Engineer: The target is EmrR, a MarR-family transcriptional regulator: MKLNHDCVRACMLYLEENLDMKSRINLVGVHLKGYSDDDVLYSFIKLSEAGFINGKPQPAGNNPAYVFMTTSITYEGHKFIDSVRDDKVWSATKKISSKVKSISIEMLTTIATNVLTKMLLG

The starting antibody Fv, numbered sequentially along each chain, is: VH: EVKLEESGAELVRPGASVTLSCAASGYDFEDSAMHWVKQPPVGGLEWIGTLRPDDGKPAYNQNFKGRATLTADKSSSTAYMELRSLTSEDSAVYYCTRRNYYDVRTSSRYNLDYWGQGTSVTVSS VL: DIQMTQSPSSLSASLGGKVTITCQSSQDVYNHLGWYQHKPGKGPRLLIHYTYRLQPDIPSRFSGSGSGRDYSFSISNLEPEDTATYYCLQYFIFPLTFGAGTKLELK

A model of the two together, with the target as the first chain:
Amino acid sequence: MKLNHDCVRACMLYLEENLDMKSRINLVGVHLKGYSDDDVLYSFIKLSEAGFINGKPQPAGNNPAYVFMTTSITYEGHKFIDSVRDDKVWSATKKISSKVKSISIEMLTTIATNVLTKMLLG
Amino acid sequence: EVKLEESGAELVRPGASVTLSCAASGYDFEDSAMHWVKQPPVGGLEWIGTLRPDDGKPAYNQNFKGRATLTADKSSSTAYMELRSLTSEDSAVYYCTRRNYYDVRTSSRYNLDYWGQGTSVTVSS
Amino acid sequence: DIQMTQSPSSLSASLGGKVTITCQSSQDVYNHLGWYQHKPGKGPRLLIHYTYRLQPDIPSRFSGSGSGRDYSFSISNLEPEDTATYYCLQYFIFPLTFGAGTKLELK
């Protein structure tokens, strides 16, 4: 599967809004408007592998379904969210990143941060 | 305004089948999963299953697997549940309810947030 | 399957009072638990999701708490329209499972 960067951003924005200091969320049950369930789950898996959120998918106890619990966004995850939250920054970031075939989530963060800084400094 | 309008009451004989409908309006039908819930005369609510209209892959409670079939018609925004091989144990009120997807742009929140009015099914000998 | 044990099965209370309803799950549901109000002739109404998060337009006199396997739902300042049956629902894993319900009557 190809990683959908819009879905990755939507997944992180969802978690920022819905996690608090007491919450744990089963990511298998998260459904986001505009994205397939496969894209959403794949994005969460890759965000965990990249160290932006904690947790990993595991078999549910005596049930064939999987669970994927998360409790927090990591520091690196927050840096990503902060850089891509603004729609204008994100649109510009995607435009720049589309010039190459493959770009990491870390590089997206770097590009988004540079775009944001340019917009703030005028 | 979100509305789920369920089909009218059904009186059926044991061994027959029934198909219940749930017409959705006020939201994008393909952006939600439809769930079905049974309320027997005695006891609590029992989840039957769910279907996402877009990808068509249903999940069922084991108690209804093989007897219930969930389908959807995207063009009419209507979800359907067929129950087969009815017995008196199937006499109940049946609800449809949606599970809306989270929209990060509006921060809208959901779970099984809108329910139909219920369809009464009576299986008489 | 996760069994939900809800108590009490029925409850009588006075206007302006407070009631508490409990649900115990057979395994940890990690706060993936909702509370529903159900009146005859209507579909259930979602009041609280994720244990303690009120739905929009639900008064703050409704509240929820809990963790692990033990969850509570309370209504304070009871009003006549609160006469209903109340259910918990776990949505942690399929199949989704409800508590047996608590019938609340005001006297």
């Amino acid at each position: 599967m190809k990683l959908n960067h819009d879905c990755v951003r939507a997944c992180m924005l969802y978690l920022e809004e819905n996690l608090d200091m007491k919450s744990r969320i089963n990511l298998v049950g998260v459904h986001l408007k505009g994205y397939s369930d496969d894209d959403v789950l794949y994005s969460f898996i890759k965000l965990s592998e990249a160290g932006f959120i904690n947790g990993k998918p595991q078999p549910a106890g005596n049930n064939p379904a999987y669970v994927f619990m998360t409790t927090s966004i990591t520091y690196e995850g927050h840096k990503f969210i902060d850089s891509v939250r603004d729609d204008k920054v994100w649109s510009a970031t995607k435009k720049i990143s589309s010039k190459v075939k493959s770009i990491s989530i870390e590089m997206l963060t770097t590009i988004a941060t540079n775009v944001l800084t340019k917009m703030l400094l005028g | 305004e979100v509305k789920l309008e369920e089909s009218g009451a059904e009186l059926v004989r044991p061994g027959a089948s029934v198909t219940l409908s749930c017409a959705a309006s006020g939201y994008d039908f393909e952006d939600s999963a439809m769930h079905w819930v049974k309320q027997p005369p005695v006891g609590g609510l029992e989840w039957i299953g769910t279907l996402r209209p877009d990808d068509g892959k249903p999940a069922y409670n084991q108690n209804f697997k093989g007897r219930a079939t969930l389908t959807a018609d995207k063009s009419s925004s209507t979800a359907y549940m067929e129950l087969r091989s009815l017995t008196s144990e199937d006499s109940a009120v049946y609800y449809c309810t949606r599970r809306n997807y989270y929209d990060v742009r509006t921060s809208s929140r959901y779970n099984l947030d809108y329910w139909g009015q219920g369809t009464s099914v009576t299986v008489s000998s | 399957d996760i069994q939900m044990t809800q108590s009490p099965s029925s409850l009588s209370a006075s206007l302006g009072g407070k009631v508490t309803i409990t649900c115990q799950s057979s395994q940890d549901v990690y706060n993936h638990l909702g509370w529903y109000q159900h009146k005859p002739g209507k579909g259930p109404r979602l009041l609280i999701h994720y244990t303690y998060r009120l739905q929009p337009d639900i008064p703050s006199r409704f509240s929820g708490s809990g963790s692990g396997r033990d969850y509570s739902f309370s209504i304070s300042n009871l009003e006549p329209e609160d006469t209903a049956t109340y259910y918990c629902l776990q949505y942690f894993i399929f199949p989704l499972t409800f508590g047996a319900g608590t019938k609340l009557e005001l006297k």

Analyst: All structures and effects on binding here are computed, not measured.

Engineer: With H: and L: marking the binder's heavy and light chains, and target residues unprefixed, what does Y to F at position H:101 do?

Analyst: The tyrosine rests against H31, L32 and K33. Predicted affinity increases, and this becomes the parent sequence. Phenylalanine keeps the same neighbours, suggesting that the ring does the work and the hydroxyl is dispensable.

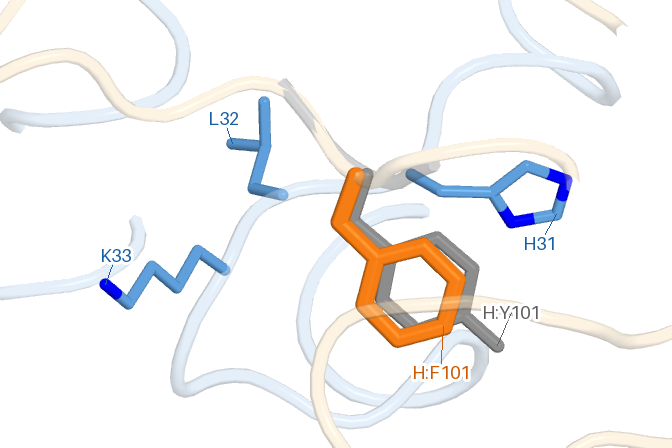
Y to F at position H:101 beside H31, L32 and K33, with the old side chain gray, the new one orange and target residues blue. In every panel, a dashed line is a polar contact in that particular model; the description keeps to bonds found in a majority of the models.

Engineer: What about Y to H at position L:52 with R to S at position L:53?

Analyst: L:Y52 hydrogen-bonds to D20, while L:R53 forms a salt bridge with D20 and bonds to the N18 backbone. The pair is predicted to be deleterious and is dropped. Neither replacement holds a steady contact, so losing the polar network around D20 probably explains the cost.

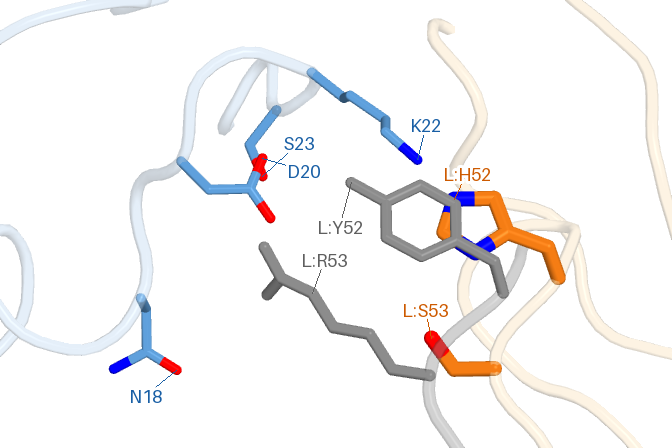
Y to H at position L:52 and R to S at position L:53, near N18 and D20.

Engineer: And F to D at position H:101 with Y to V at position H:102?

Analyst: H:F101 lies along H31, L32 and K33. H:Y102 touches Y14 and L32, and its backbone pairs with those of H31 and K33. Predicted affinity decreases sharply, so the parent sequence stays. The variant cannot be placed reliably, but removing both rings plausibly strips away much of the loop's packing.

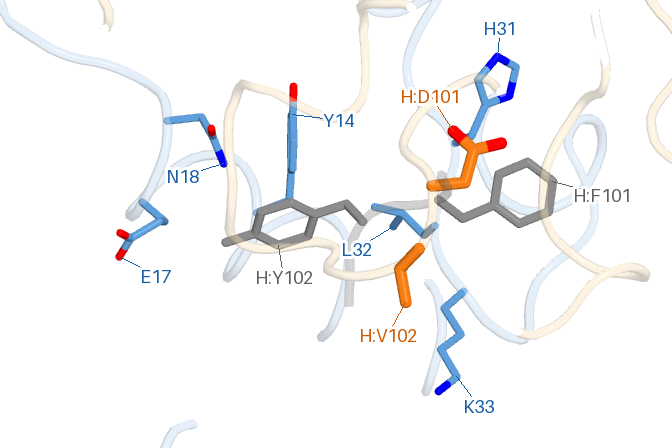
F to D at position H:101 and Y to V at position H:102, overlaid on the earlier pose near Y14, H31, L32 and K33.

Engineer: How does D to G at position H:31 fare alongside S to E at position H:107?

Analyst: H:D31 makes a salt bridge with K33, and H:S107 sits against E17. The swaps are predicted to be deleterious and are not kept. The resulting pose is uncertain. Glycine gives up a charge pair and glutamate might repel E17, so either could be responsible.

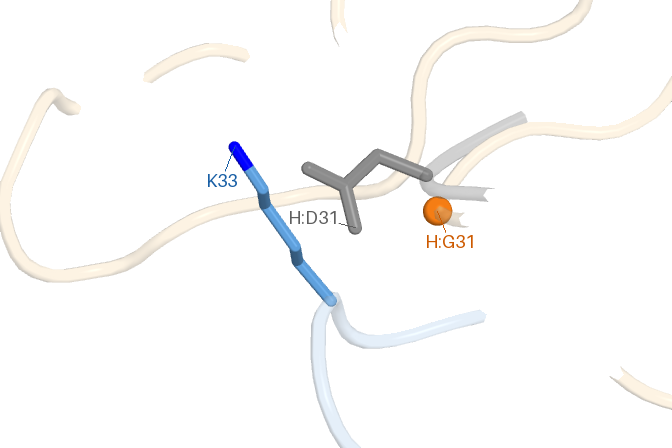
D to G at position H:31, beside K33.

Engineer: The next trial combines S to A at position H:32 and Y to W at position H:102. What happens?

Analyst: H:S32 has no stable target contact, while H:Y102 leans on Y14 and L32. Predicted affinity increases, and both swaps are carried forward. Tryptophan preserves that packing and the backbone pairing, reaches L13 and E17, and hydrogen-bonds to E17. Its larger ring may outweigh the loss of a salt bridge between H:D103 and K33, though the alanine could also contribute.

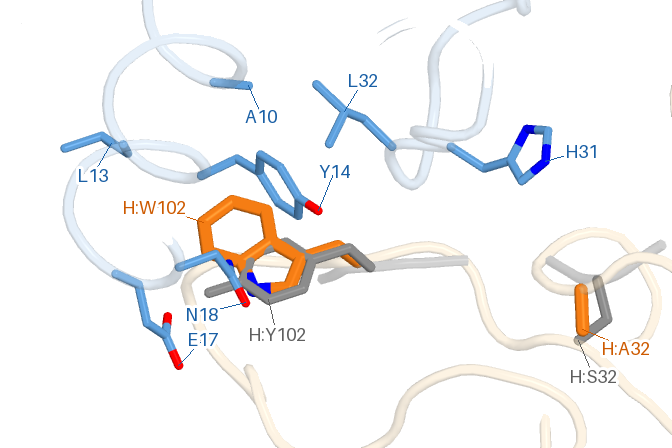
S to A at position H:32 and Y to W at position H:102, with L13, Y14, E17 and L32.

Engineer: What does F to T at position H:101 do?

Analyst: The ring covers H31, L32 and K33. This swap is predicted to be strongly deleterious, so phenylalanine stays. Threonine still meets H31 and K33 but misses L32, and H:R52 no longer packs against D37. A short, branched side chain probably cannot replace the ring's broad surface.

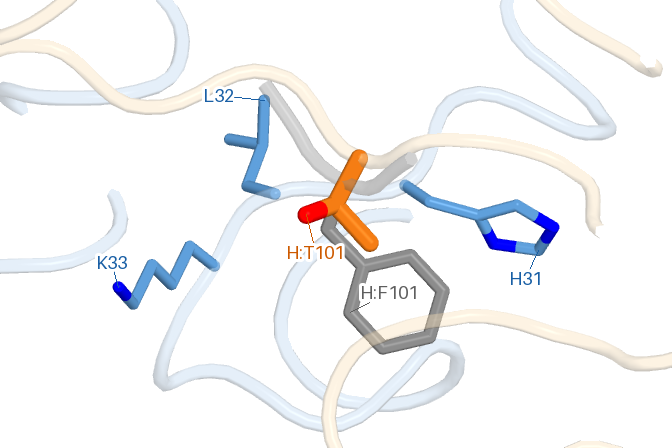
F to T at position H:101, against H31, L32 and K33.

Engineer: And Y to R at position L:30?

Analyst: The tyrosine lies against R24 and M69. There is a large decrease in predicted affinity, and the swap is discarded. Arginine retains M69 but brings positive charge close to R24, making repulsion a likely cause. The bond from L:Y52 to D20 also disappears.

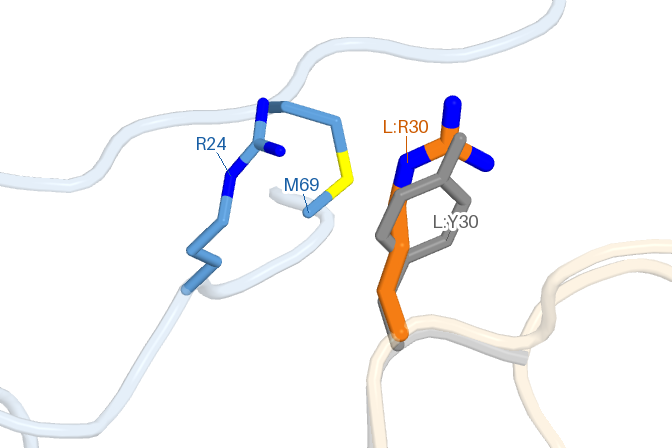
Y to R at position L:30, near R24 and M69.

Engineer: What about R to Q at position H:52 plus W to F at position H:102?

Analyst: H:R52 pairs with D37 and bonds to the Y35 backbone, while H:W102 spans L13, Y14, E17 and L32. Predicted affinity decreases steeply, leaving the parent sequence in place. No dependable pose emerges. Glutamine lacks the charge, and phenylalanine is smaller and has no ring hydrogen-bond donor, so both may hurt.

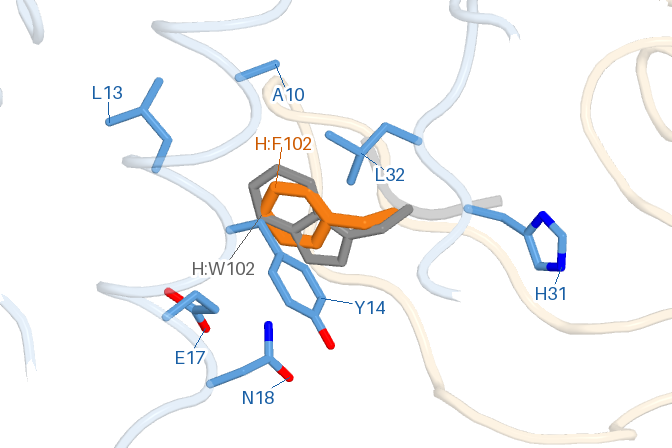
W to F at position H:102, among L13, Y14, E17 and L32.

Engineer: How about F to Y at position H:101 with N to Y at position H:111?

Analyst: H:F101 contacts H31, L32 and K33, whereas H:N111 has no lasting target partner. The combination is predicted to be highly deleterious and is set aside. H:Y101 keeps the same packing, H:Y111 gains none, and H:W102 loses its bond to E17. Restoring the hydroxyl reverses an earlier gain, but the contacts do not fully explain so large a drop.

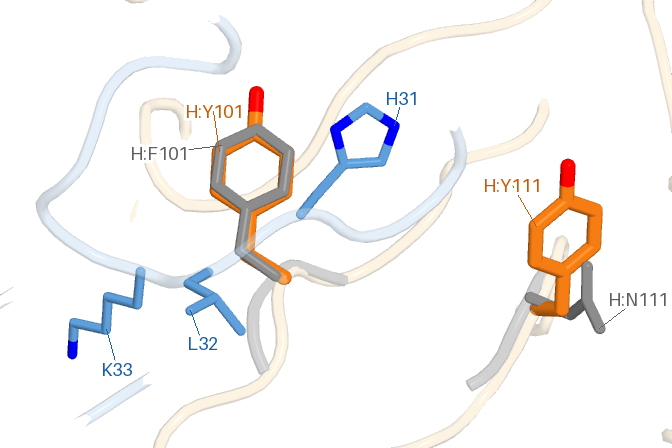
F to Y at position H:101 and N to Y at position H:111, with H31, L32 and K33.

Engineer: What follows from D to P at position H:103 and Y to L at position L:50?

Analyst: H:D103 touches K33, and L:Y50 rests on S23 while bonding to the R24 backbone. Predicted affinity decreases greatly, and neither swap is kept. The new contacts are unclear. Proline might distort the heavy-chain loop, and leucine's side chain cannot supply the tyrosine's hydrogen bond.

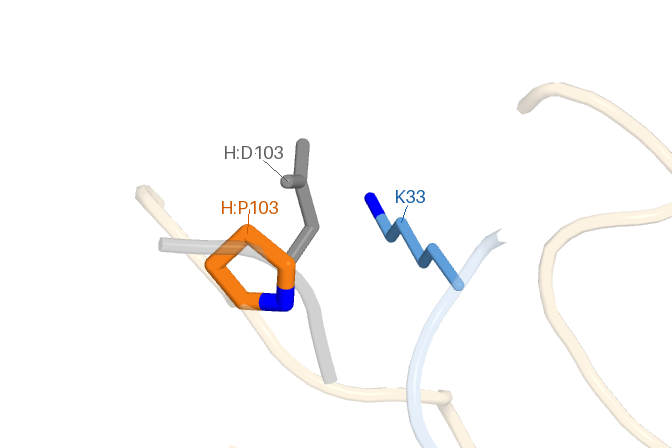
D to P at position H:103, beside K33.

Engineer: And F to I at position H:101 together with Y to R at position L:30?

Analyst: H:F101 lines the stretch from H31 to K33, and L:Y30 meets R24 and M69. The effect is predicted to be strongly deleterious, so the parent sequence stands. There is no trustworthy pose to inspect. The arginine was already costly alone, so this trial says little about isoleucine.

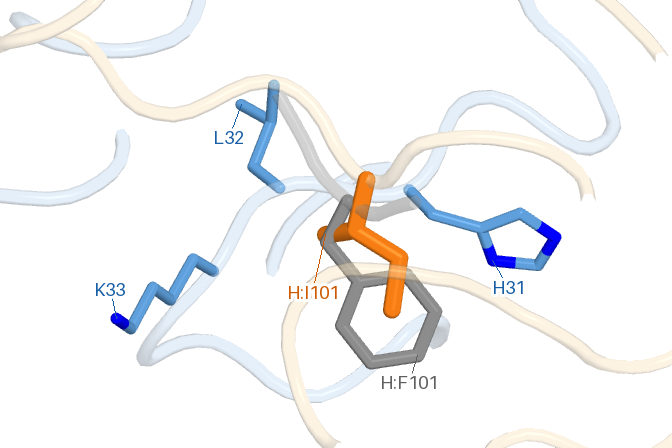
F to I at position H:101, near H31, L32 and K33.

Engineer: What do R to N at position H:105 and S to L at position H:107 do?

Analyst: In the current parent sequence, H:R105 only grazes D87 and H:S107 has no steady contact. The pair is predicted to be neutral and is not adopted. Neither new residue engages the target, which suggests tolerant positions. H:W102 loses its bond to E17, so that bond may not be essential.

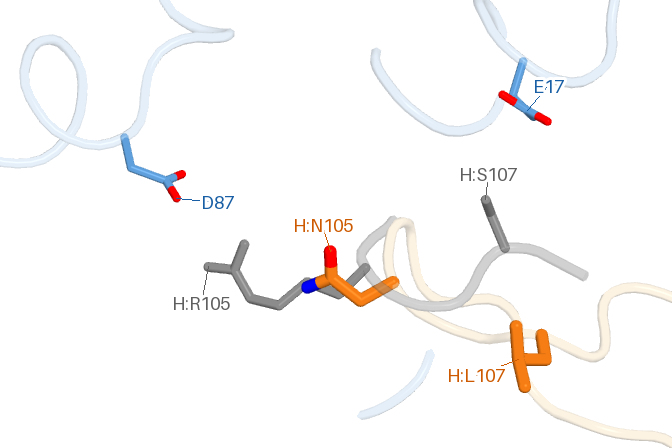
R to N at position H:105 and S to L at position H:107, with E17 and D87.

Engineer: How does R to V at position H:109 fare with Y to Q at position H:110?

Analyst: H:R109 has no consistent target partner here, while H:Y110 touches and hydrogen-bonds to N18. Predicted affinity increases, and both swaps join the parent sequence. Valine stays out of contact, while glutamine lies against H31 and bonds to its backbone. That may anchor the loop better, even with the H:W102 bond to E17 lost, but neither swap is tested alone.

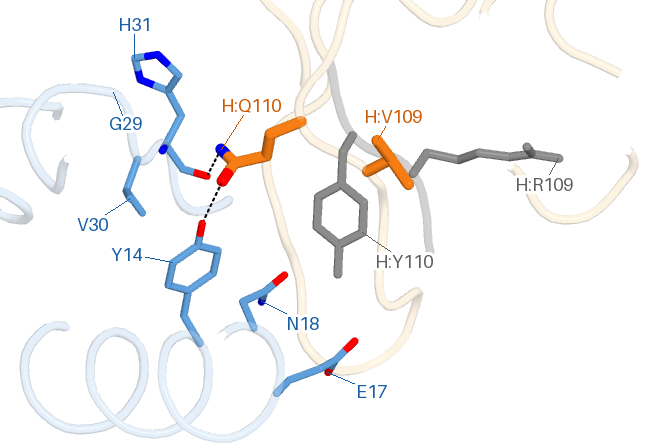
R to V at position H:109 and Y to Q at position H:110, near E17, N18 and H31.

Engineer: What about Y to H at position L:30 and R to N at position L:53?

Analyst: L:Y30 sits on R24 and M69, and L:R53 engages D20 and the N18 backbone. Predicted affinity is essentially unchanged, so the parent sequence is retained. Histidine keeps the packing, probably because it too is a flat ring. Asparagine loses its target contacts and L:Y52 releases D20. The contacts do not explain why this is tolerated when similar losses were costly earlier.

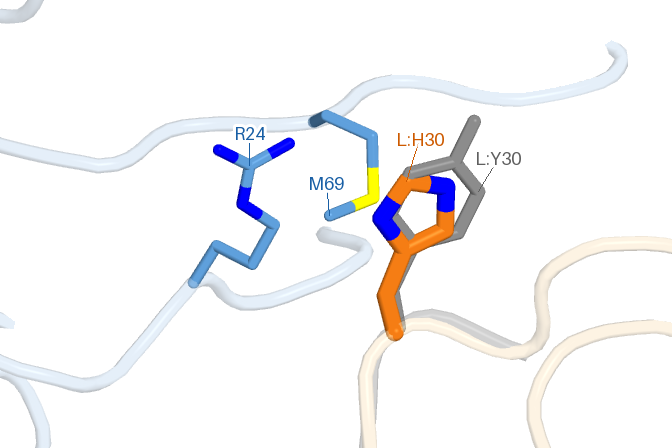
Y to H at position L:30, against R24 and M69.

Engineer: And Y to S at position L:50?

Analyst: The tyrosine contacts S23 and hydrogen-bonds to the R24 backbone. The swap is predicted to be severely deleterious and is dropped. Serine holds neither contact, L:H32 loses its packing against N26, and the bonds from L:R53 to N18 and H:R99 to G29 vanish. The long aromatic side chain seems to help seat the surrounding interface.

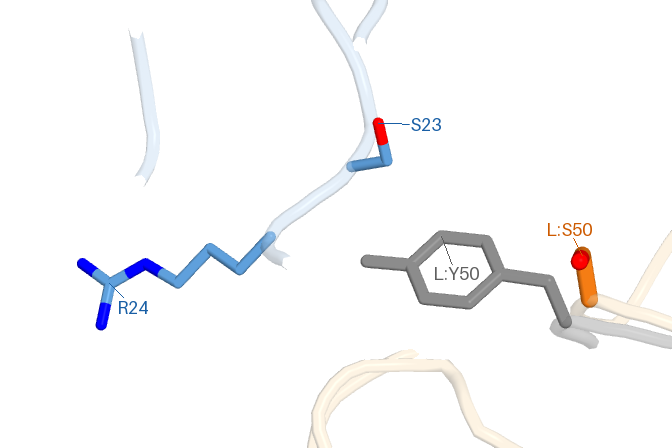
Y to S at position L:50, beside S23 and R24.

Engineer: What happens with R to K at position H:52 and Y to K at position L:52?

Analyst: H:R52 engages D37 and the Y35 backbone, and L:Y52 bonds to D20. Predicted affinity decreases markedly, so both originals stay. H:K52 keeps the D37 salt bridge but loses the packing and backbone bond, L:K52 finds no steady partner, and H:R99 releases G29. Charge alone may not replace arginine's branched hydrogen-bonding group, although either swap could drive the loss.

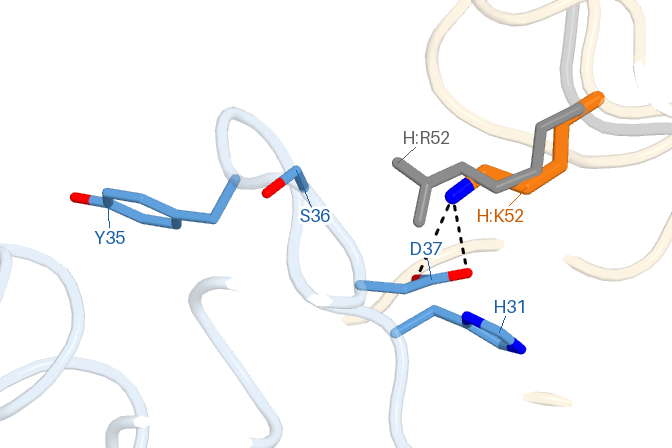
R to K at position H:52, near Y35, S36 and D37.

Engineer: How about M to I at position H:34 with R to I at position H:99?

Analyst: H:M34 makes no sustained target contact, while H:R99 rests against H31 and bonds to the G29 backbone. The pair is predicted to be beneficial and is kept. H:I34 remains out of contact, H:I99 merely brushes H31, and H:W102 regains its bond to E17. The direct contacts do not explain the gain, which might come from better support for the loop within the antibody.

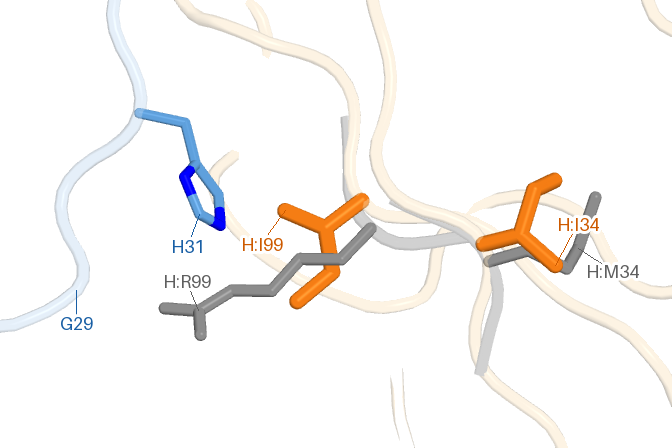
M to I at position H:34 and R to I at position H:99, with G29 and H31.

Engineer: Which design is best overall?

Analyst: That latest one, with a confidently modelled interface and a large increase in predicted affinity over the start. It carries H:A32, H:I34, H:I99, H:F101, H:W102, H:V109 and H:Q110, with the light chain unchanged: VH: EVKLEESGAELVRPGASVTLSCAASGYDFEDAAIHWVKQPPVGGLEWIGTLRPDDGKPAYNQNFKGRATLTADKSSSTAYMELRSLTSEDSAVYYCTRINFWDVRTSSVQNLDYWGQGTSVTVSS VL: DIQMTQSPSSLSASLGGKVTITCQSSQDVYNHLGWYQHKPGKGPRLLIHYTYRLQPDIPSRFSGSGSGRDYSFSISNLEPEDTATYYCLQYFIFPLTFGAGTKLELK

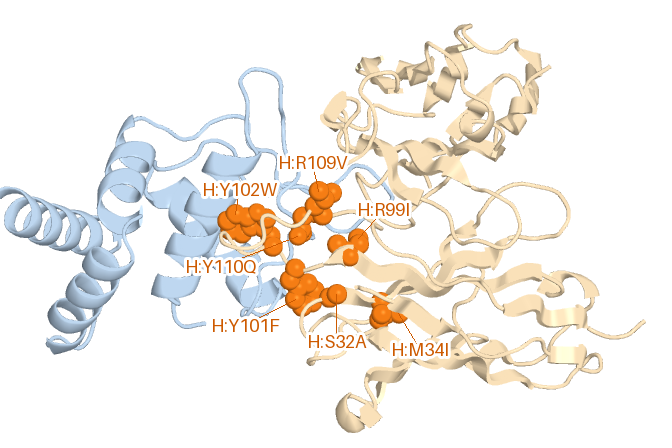
The whole final complex, with the target pale blue, the binder pale orange and side chains that differ from the start as orange spheres.

Engineer: What does this target want from a binder?

Analyst: The predictions favor aromatic packing and backbone hydrogen bonds along the target loop from H31 to K33. That means phenylalanine at H:101 and a large ring at H:102, where tryptophan also reaches the helix bearing L13, Y14 and E17. Glutamine at H:110 and isoleucine at H:99 fit this arrangement, although they, like the tryptophan, arrived in paired swaps.

Around that core, the favored design sets an acid at H:31 against K33 and arginine at H:52 against D37. On the light chain, the predictions favor tyrosine at L:50 and a ring at L:30, with mixed evidence on the polar contacts from L:52 and L:53 to D20. They argue against shrinking H:101 or L:50 to small polar residues, and against placing positive charge beside R24.